Biochemist: How does a nanobody grip a surface that mixes greasy side chains with charges of both signs, spread over helices and loops? That is the problem posed by this tetracyclin repressor-like C-terminal domain-containing protein from Kribbella.

The target sequence is: MTPDHPTDQNAVRNLDSPRQLADWAQTLVAHHKRQLASPAPSPRPAGIDDSSSASLHRTWDDLSAGFVSLQHKNLLVDGADPAVLATAFMAALQGGYLLSAIARHTGPLEIAVEMALRQVARSLTDEPPRPHDRSHR

The starting nanobody is: EVQLVESGGGLVQPGGSLRLSCAASGGTYLIEWTGWFRQAPGKEREFVAAIRSSFGDTAYADSVKGRFTISADNSKNTAYLQMNSLKPEDTAVYYCAKGVFREVDDWGQGTLVTVSS

Backbone model:
Amino acid sequence: MTPDHPTDQNAVRNLDSPRQLADWAQTLVAHHKRQLASPAPSPRPAGIDDSSSASLHRTWDDLSAGFVSLQHKNLLVDGADPAVLATAFMAALQGGYLLSAIARHTGPLEIAVEMALRQVARSLTDEPPRPHDRSHR
Amino acid sequence: EVQLVESGGGLVQPGGSLRLSCAASGGTYLIEWTGWFRQAPGKEREFVAAIRSSFGDTAYADSVKGRFTISADNSKNTAYLQMNSLKPEDTAVYYCAKGVFREVDDWGQGTLVTVSS
């Protein structure tokens, strides 16, 4: 089994830490880079269909649940709203994919993901990074 | 696997300046920060400063704000800590670190900074 599968939606539904969200987003960028490097032409986007709409809704719901999980763990500042964060993150992903398709490289997606993760970082509680003893824990 | 190499430590008089460097190998992570922690004898390792080079966001411990400046050179995968107005209380081993959000993933070997008359 490879942990880098880009469509593992359960990876963000129950977040134990913001790191898991960042890891997931990194795999999306890596996967899209491979798609754009493929010699086979990508099919043009079809009109809206149920499986495409269902997949987007699932991702959106999973992100919402993930941010709720972080809130439950007291990792989000007071006033941060999980639904707002998930919607903004989802919008960044969709805009990034669209512009990357136009540009035919992952630069726009990378920018969009970095901006979204920066907004997440600003919504985390304001504690500095803590040392961790990797040999014992 | 990321390797971190610090340089620039040494002995300096109070009021003096030093510049630390941290060169890293690897690291394609989008939101990764690079920064420094320090550990004085008999004390816990404490956060000093960090930068996310993709947007230039910085964070500083209160004890160093206004005196220390962190920066990055993405083309060299290197971060710098300019330490001005050094005090005896700044004496410590300074460790370069990389991580994501609040988690430290990798540590350097450390470089000693001594501030003494």
């Amino acid at each position: 089994m490879t942990p880098d599968h880009p469509t593992d939606q359960n990876a963000v539904r129950n977040l134990d830490s913001p790191r898991q969200l960042a890891d997931w987003a990194q795999t999306l960028v890596a996967h899209h880079k491979r798609q754009l490097a493929s010699p086979a032409p990508s099919p043009r986007p079809a009109g809206i269909d149920d499986s495409s709409s269902a997949s987007l809704h699932r991702t959106w719901d999973d992100l919402s649940a993930g941010f709720v999980s972080l809130q439950h763990k007291n990792l989000l500042v007071d006033g941060a709203d999980p639904a707002v964060l998930a919607t903004a993150f989802m919008a960044a992903l969709q805009g990034g994919y669209l512009l990357s398709a136009i540009a035919r490289h992952t630069g726009p997606l990378e920018i969009a993901v970095e901006m979204a993760l920066r907004q997440v970082a600003r919504s985390l509680t304001d504690e500095p990074p803590r040392p961790h003893d990797r040999s014992h824990r | 696997e990321v390797q971190l190499v610090e340089s620039g430590g040494g002995l300096v008089q109070p009021g003096g300046s030093l510049r630390l460097s941290c060169a890293a190998s690897g690291g394609t992570y989008l939101i990764e920060w690079t920064g420094w922690f320090r550990q004085a004898p008999g004390k816990e390792r404490e956060f000093v400063a960090a930068i996310r080079s993709s947007f230039g966001d910085t964070a500083y411990a209160d004890s160093v704000k206004g005196r220390f400046t962190i920066s990055a050179d993405n083309s060299k995968n290197t971060a710098y800590l300019q330490m001005n107005s050094l005090k005896p209380e700044d004496t410590a081993v300074y460790y370069c670190a990389k991580g994501v959000f609040r988690e430290v993933d990798d540590w350097g070997q450390g470089t000693l900074v001594t501030v003494s008359s």

Structural biologist: Every structure and binding outcome here is a prediction from a modeled interface, with nothing measured. Numbering runs sequentially along each chain, without an antibody scheme. Each mutant is compared with the working design, the best one so far.

Biochemist: In the nanobody's CDR3, Phe101 touches target Pro18, Arg19, Ala22, Ala121 and Leu124. What does Phe101Val do?

Structural biologist: It is predicted to diminish binding greatly, so Phe101 stays. No reliable complex emerges. Valine is probably too short to span this largely nonpolar patch between helices.

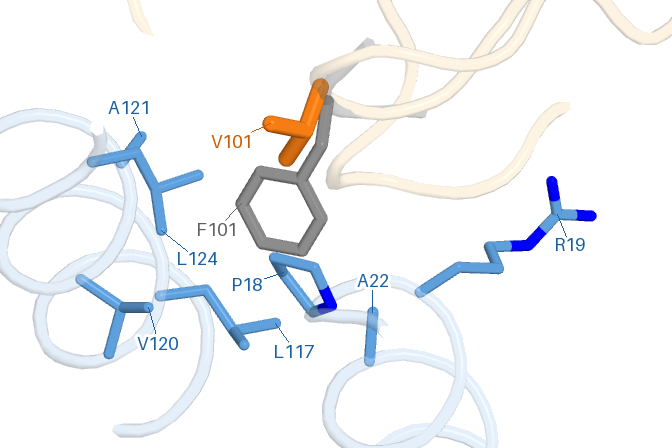
Phe101Val laid onto the earlier pose near target Pro18, Ala22 and Leu124, with the old side chain gray, the new orange and target residues blue. The close-ups each come from a single predicted structure, whose polar contacts are dashed; the text counts only contacts that most of the models share.

Biochemist: Tyr29 in CDR1 lies against target Ala22, Asp23 and Gln26, hydrogen bonding to the first two, while Ser54 in CDR2 grazes Glu114. What about Tyr29Gln with Ser54Met?

Structural biologist: That mutant is expected to be a much stronger binder and becomes the working design. Gln29 hydrogen bonds to target Arg19, and Met54 rests against Ile111 and Glu114. Binder Leu30 trades target Glu114 for Ala25 and Leu117, and binder Ile31 gains a backbone hydrogen bond to Glu114. CDR1 may sit better, but neither change can be credited alone.

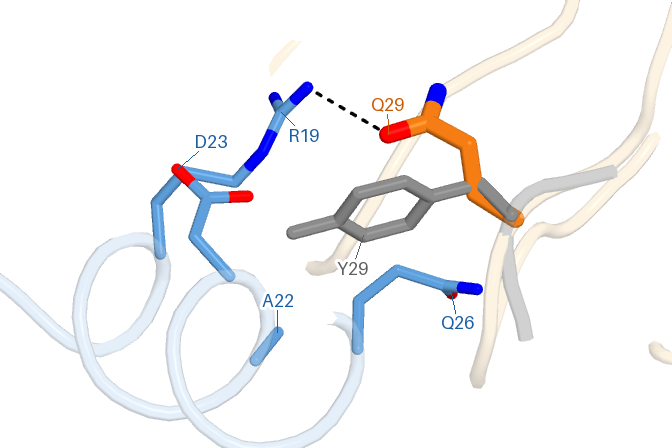
Tyr29Gln beside target Arg19, Ala22, Asp23 and Gln26.

Biochemist: Besides that backbone bond, Ile31 touches target Leu117 and Arg118. Suppose Ile31Met comes with Met54Ser, replacing the methionine at target Ile111 and Glu114?

Structural biologist: By the model, this mutant is far less likely to bind, and it is set aside. Met31 still reaches Leu117 and Arg118 but lacks the backbone bond. Ser54 hydrogen bonds to Glu114 and leaves Ile111. Either loss could contribute.

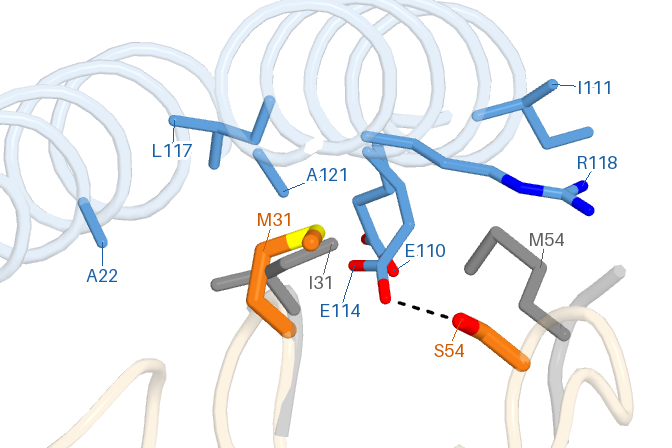
Ile31Met and Met54Ser near target Ile111, Glu114, Leu117 and Arg118.

Biochemist: And Ile31Met alone, at that same spot by target Glu114, Leu117 and Arg118?

Structural biologist: A weaker binder is expected, so Ile31 remains. Met31 keeps those contacts, but the nanobody shifts: its Gln29 loses the bond to target Arg19, and its Arg52 comes close to the like-charged target Arg118. The branched isoleucine may seat the loop better. The milder penalty also suggests that Met54 helps in this setting.

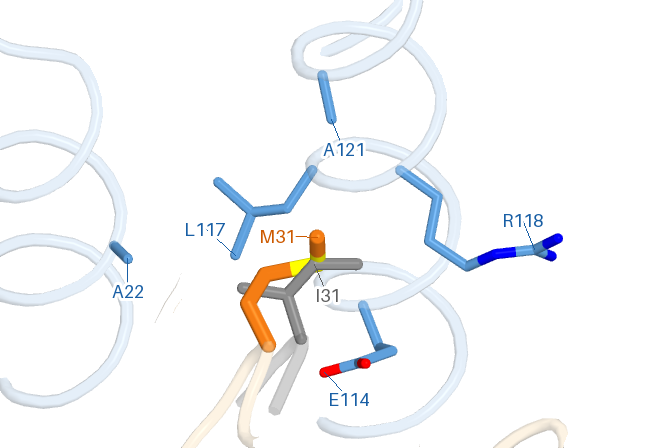
Ile31Met with target Glu114, Leu117 and Arg118.

Biochemist: Asp57 in CDR2 forms salt bridges with target Arg118 and Arg122. How does Asp57Ser fare?

Structural biologist: The change is predicted to diminish binding sharply and is dropped. The nanobody cannot be placed with confidence, plausibly because a neutral hydroxyl is a poor substitute for a carboxylate beside two arginines.

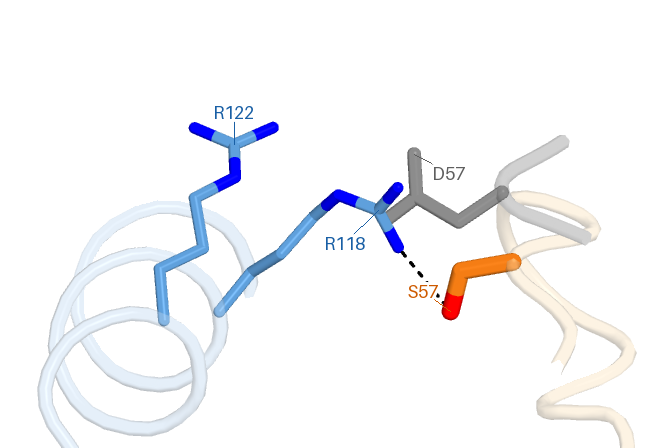
Asp57Ser facing target Arg118 and Arg122.

Biochemist: Glu103 in CDR3 leans on target Arg19 and pairs with its charge. What happens with Glu103Lys?

Structural biologist: Binding becomes far less likely in the model, and Glu103 is retained. There is no dependable structure to inspect, but reversing the charge presumably turns attraction to Arg19 into repulsion.

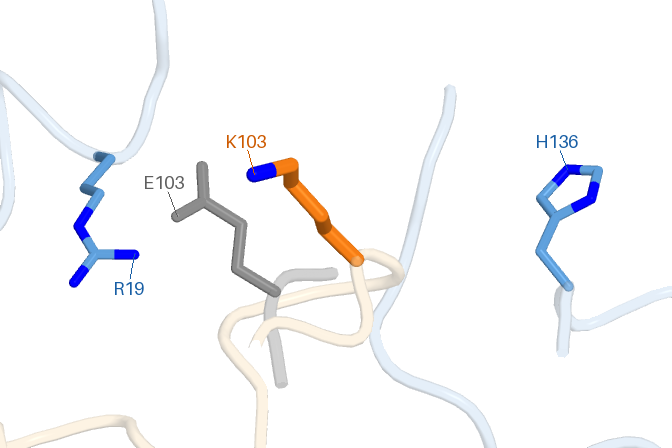
Glu103Lys with target Arg19 and His136.

Biochemist: Take Ile31Leu with Asp57Tyr, changing the isoleucine at target Glu114, Leu117 and Arg118 and the aspartate at Arg118 and Arg122.

Structural biologist: This is expected to be a much weaker binder, so neither is kept. Its placement is uncertain. Losing the carboxylate could suffice, as Asp57Ser suggests, which leaves leucine's own effect unknown.

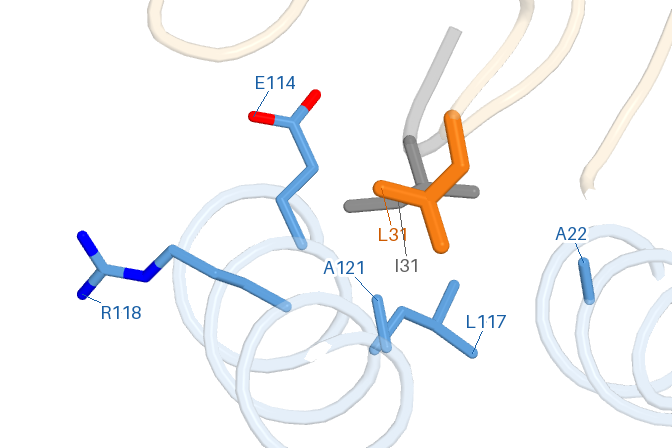
Ile31Leu near target Glu114, Leu117 and Arg118.

Biochemist: Phe55 in CDR2 lies across target Glu114, Met115 and Arg118. What comes of Phe55Glu?

Structural biologist: It is predicted to diminish binding, and Phe55 stays. Glu55 finds no lasting partner, while binder Met54 loses target Ile111. The ring probably covers methionine and the carbon stems of the charged residues, a job that suits a carboxylate poorly.

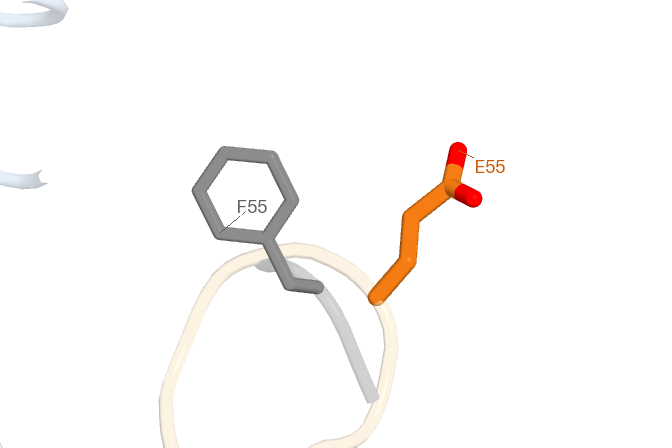
Phe55Glu with the old binder laid onto the new pose and no target residue close enough to draw.

Biochemist: What if Phe55Asp replaces that same ring, while Gln29Trp replaces the glutamine bonded to target Arg19?

Structural biologist: The model makes this mutant much less likely to bind, and it goes no further. No trustworthy arrangement appears. An acid at 55 probably repeats the glutamate's problem, and tryptophan's share cannot be separated.

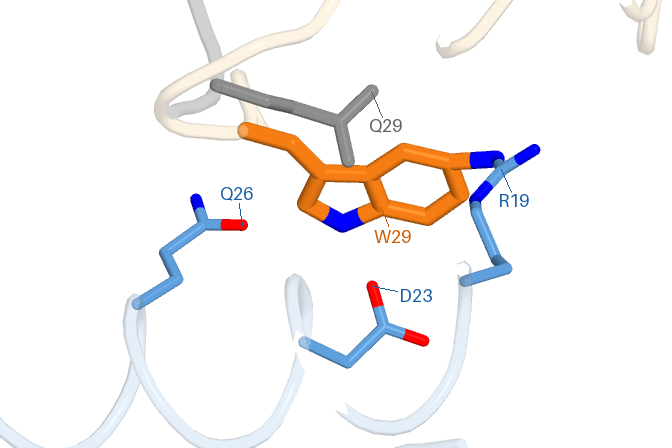
Gln29Trp beside target Arg19, Asp23 and Gln26.

Biochemist: Leu30 in CDR1 contacts target Ala25, Gln26, Val113 and Leu117, and Arg102 in CDR3 forms a salt bridge with Glu127. How about Leu30Phe with Arg102Lys?

Structural biologist: Together they are predicted to diminish binding greatly, so both are discarded. Phe30 keeps a backbone bond to Gln26 and reaches target Val29, but leaves Ala25 and Leu117. Lys102 touches target Asp126 and loses the salt bridge. The ring may fit poorly, and keeping a charge evidently need not preserve its pairing.

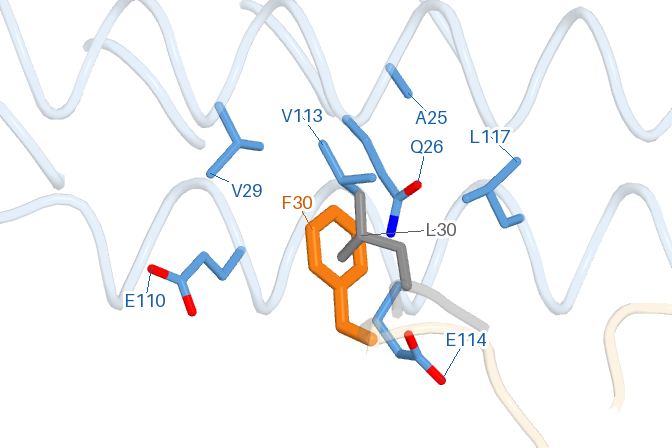
Leu30Phe among target Gln26, Val29, Val113 and Leu117.

Biochemist: Arg52 in CDR2 has no persistent contact with the target. What does Arg52Ile give?

Structural biologist: It is predicted to boost binding and joins the working design. Ile52 has no regular partner either. Binder Leu30 gains target Glu114, and binder Asp57 loses its packing against Arg118 while keeping the salt bridge. Those contacts hardly explain the gain, though removing a positive charge near target Arg118 might.

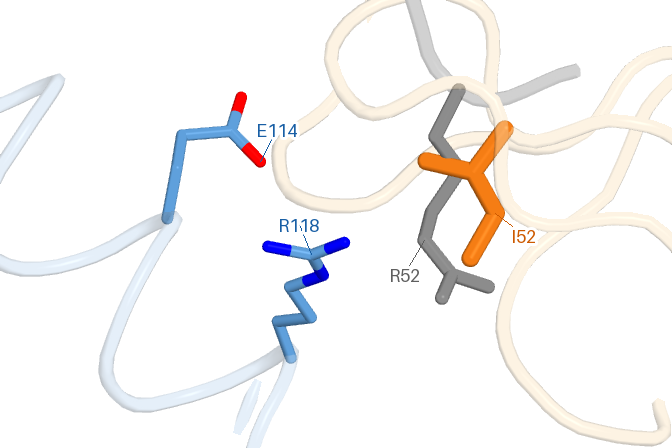
Arg52Ile with target Glu114 and Arg118.

Biochemist: Arg102 now touches target Glu127 and hydrogen bonds to Thr125 and the Arg130 backbone, while Gln29 still bonds to Arg19. What about Gln29Ser with Arg102Asn?

Structural biologist: A much weaker binder is expected, and the working design stands. Ser29 only brushes target Gln26 and Glu114, and Asn102 skims Glu127, Pro128 and Arg130. Both seem too short to maintain the earlier hydrogen bonds.

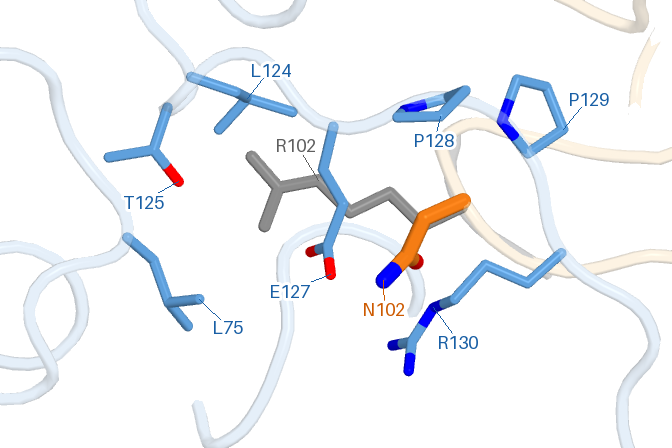
Arg102Asn along target Thr125, Glu127, Pro128 and Arg130.

Biochemist: Consider Met54Ser with Phe101Tyr. The methionine meets target Ile111 and Glu114, and the ring sits among Pro18, Arg19, Ala22, Ala121 and Leu124.

Structural biologist: This mutant is more likely to bind, by the model, and both changes carry forward. Tyr101 keeps most of the ring's contacts and adds target Leu117, including a hydrogen bond to its backbone. Ser54 hydrogen bonds to Glu114. Tyrosine's hydroxyl is a tempting explanation, since Ser54 appears unhelpful alongside Met31, but no mutant isolates it.

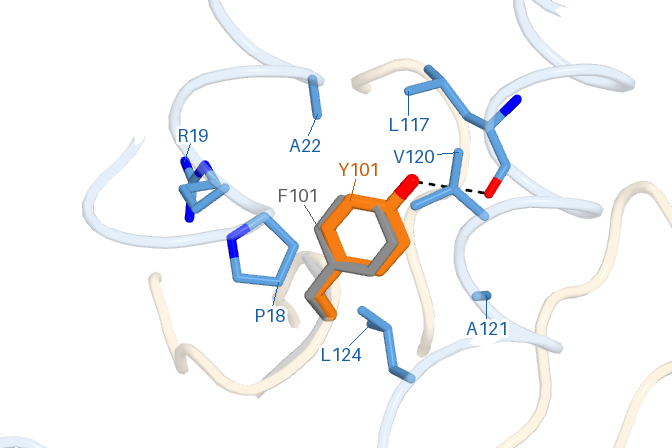
Phe101Tyr among target Pro18, Ala22, Leu117, Ala121 and Leu124.

Biochemist: With Tyr101 in that patch and Arg102 bonded to target Thr125, Glu127 and Arg130, what do Tyr101Asn and Arg102His do?

Structural biologist: They are predicted to diminish binding severely and are not adopted. The model settles on no convincing complex. Losing both the ring between the helices and arginine's reach along the loop probably undermines CDR3.

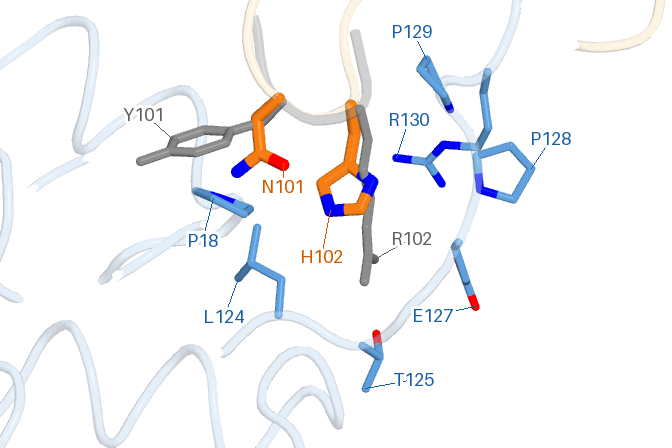
Tyr101Asn and Arg102His laid onto the earlier pose near target Pro18, Leu124, Thr125 and Glu127.

Biochemist: And Arg102Phe at that same loop contact, combined with Ile31Met beside target Glu114, Leu117 and Arg118?

Structural biologist: That is expected to be a weaker binder, so neither change stays. Met31 retains isoleucine's contacts. Phe102 keeps the backbone bond to target Arg130 and lies against Pro18, Leu124 and Glu127, but loses the Thr125 bonds and the salt bridge. Since Ile31Met alone is unfavorable earlier, phenylalanine's own cost is unclear.

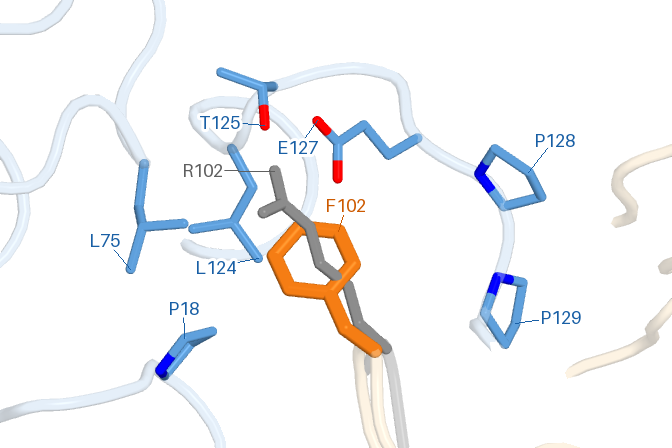
Arg102Phe near target Pro18, Leu124, Thr125 and Glu127.

Biochemist: Leu30 now touches target Gln26, Glu114 and Leu117, with its backbone bonded to Gln26. What follows from Leu30Asp?

Structural biologist: The mutant is far less likely to bind, according to the model, and Leu30 is kept. Asp30 scarcely reaches Glu114, and binder Gln29 and Ile31 lose their hydrogen bonds to the target. A carboxylate beside leucine and glutamate is likely costly to bury, loosening CDR1.

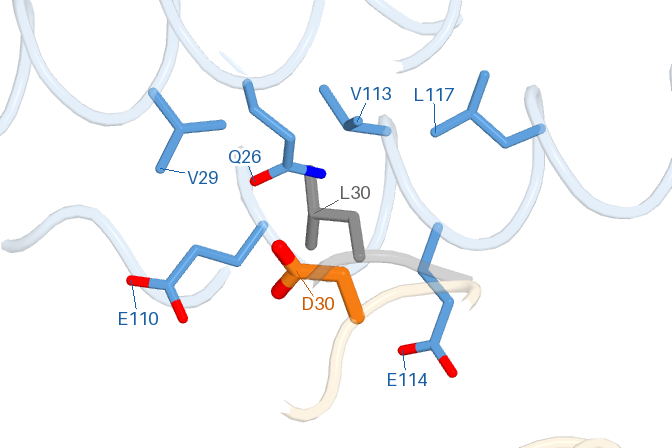
Leu30Asp near target Gln26, Glu114 and Leu117.

Biochemist: Phe55 still covers target Glu114, Met115 and Arg118, while Val104 in CDR3 lightly brushes the target loop from Pro129 to His132. What about Phe55Leu with Val104Tyr?

Structural biologist: The pair is predicted to diminish binding greatly and is left out. Without a credible complex, the cause is uncertain. Leucine may cover less surface than the ring, or tyrosine may crowd the loop.

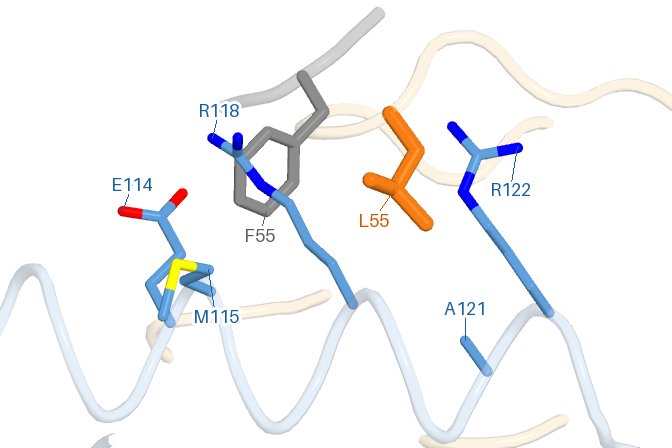
Phe55Leu beside target Glu114, Met115 and Arg118.

Biochemist: Which design comes out best overall?

Structural biologist: The one carrying Tyr29Gln, Arg52Ile and Phe101Tyr, with position 54 back to serine. It is expected to be a much stronger binder than the start, and its interface is modeled with confidence.

Its sequence is: EVQLVESGGGLVQPGGSLRLSCAASGGTQLIEWTGWFRQAPGKEREFVAAIISSFGDTAYADSVKGRFTISADNSKNTAYLQMNSLKPEDTAVYYCAKGVYREVDDWGQGTLVTVSS

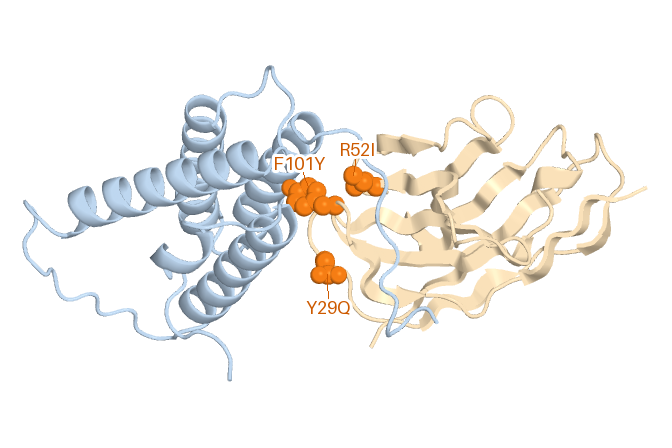
The whole final complex, target pale blue and binder pale orange, with side chains that differ from the start as orange spheres.

Biochemist: So what does this target want from a binder?

Structural biologist: The predictions favor nonpolar side chains on the helices: binder Leu30 and Ile31 around target Leu117, Phe55 over Met115, and an aromatic ring at 101, where tyrosine can also bond to the Leu117 backbone. Around them, binder acids meet target arginines, Asp57 with Arg118 and Arg122, and Glu103 and Asp105 with Arg19. Binder Gln29 also reaches Arg19, Arg102 holds the target loop at Thr125 and Glu127, and framework Phe37, Phe47 and Trp107 cover that loop's prolines.

They disfavor shrinking the ring at 101, putting acids at 30 or 55, using methionine at 31, removing the charge at 57 or reversing it at 103. They also prefer isoleucine to arginine at 52, so a residue near the target's arginines deserves attention even when it makes no steady contact.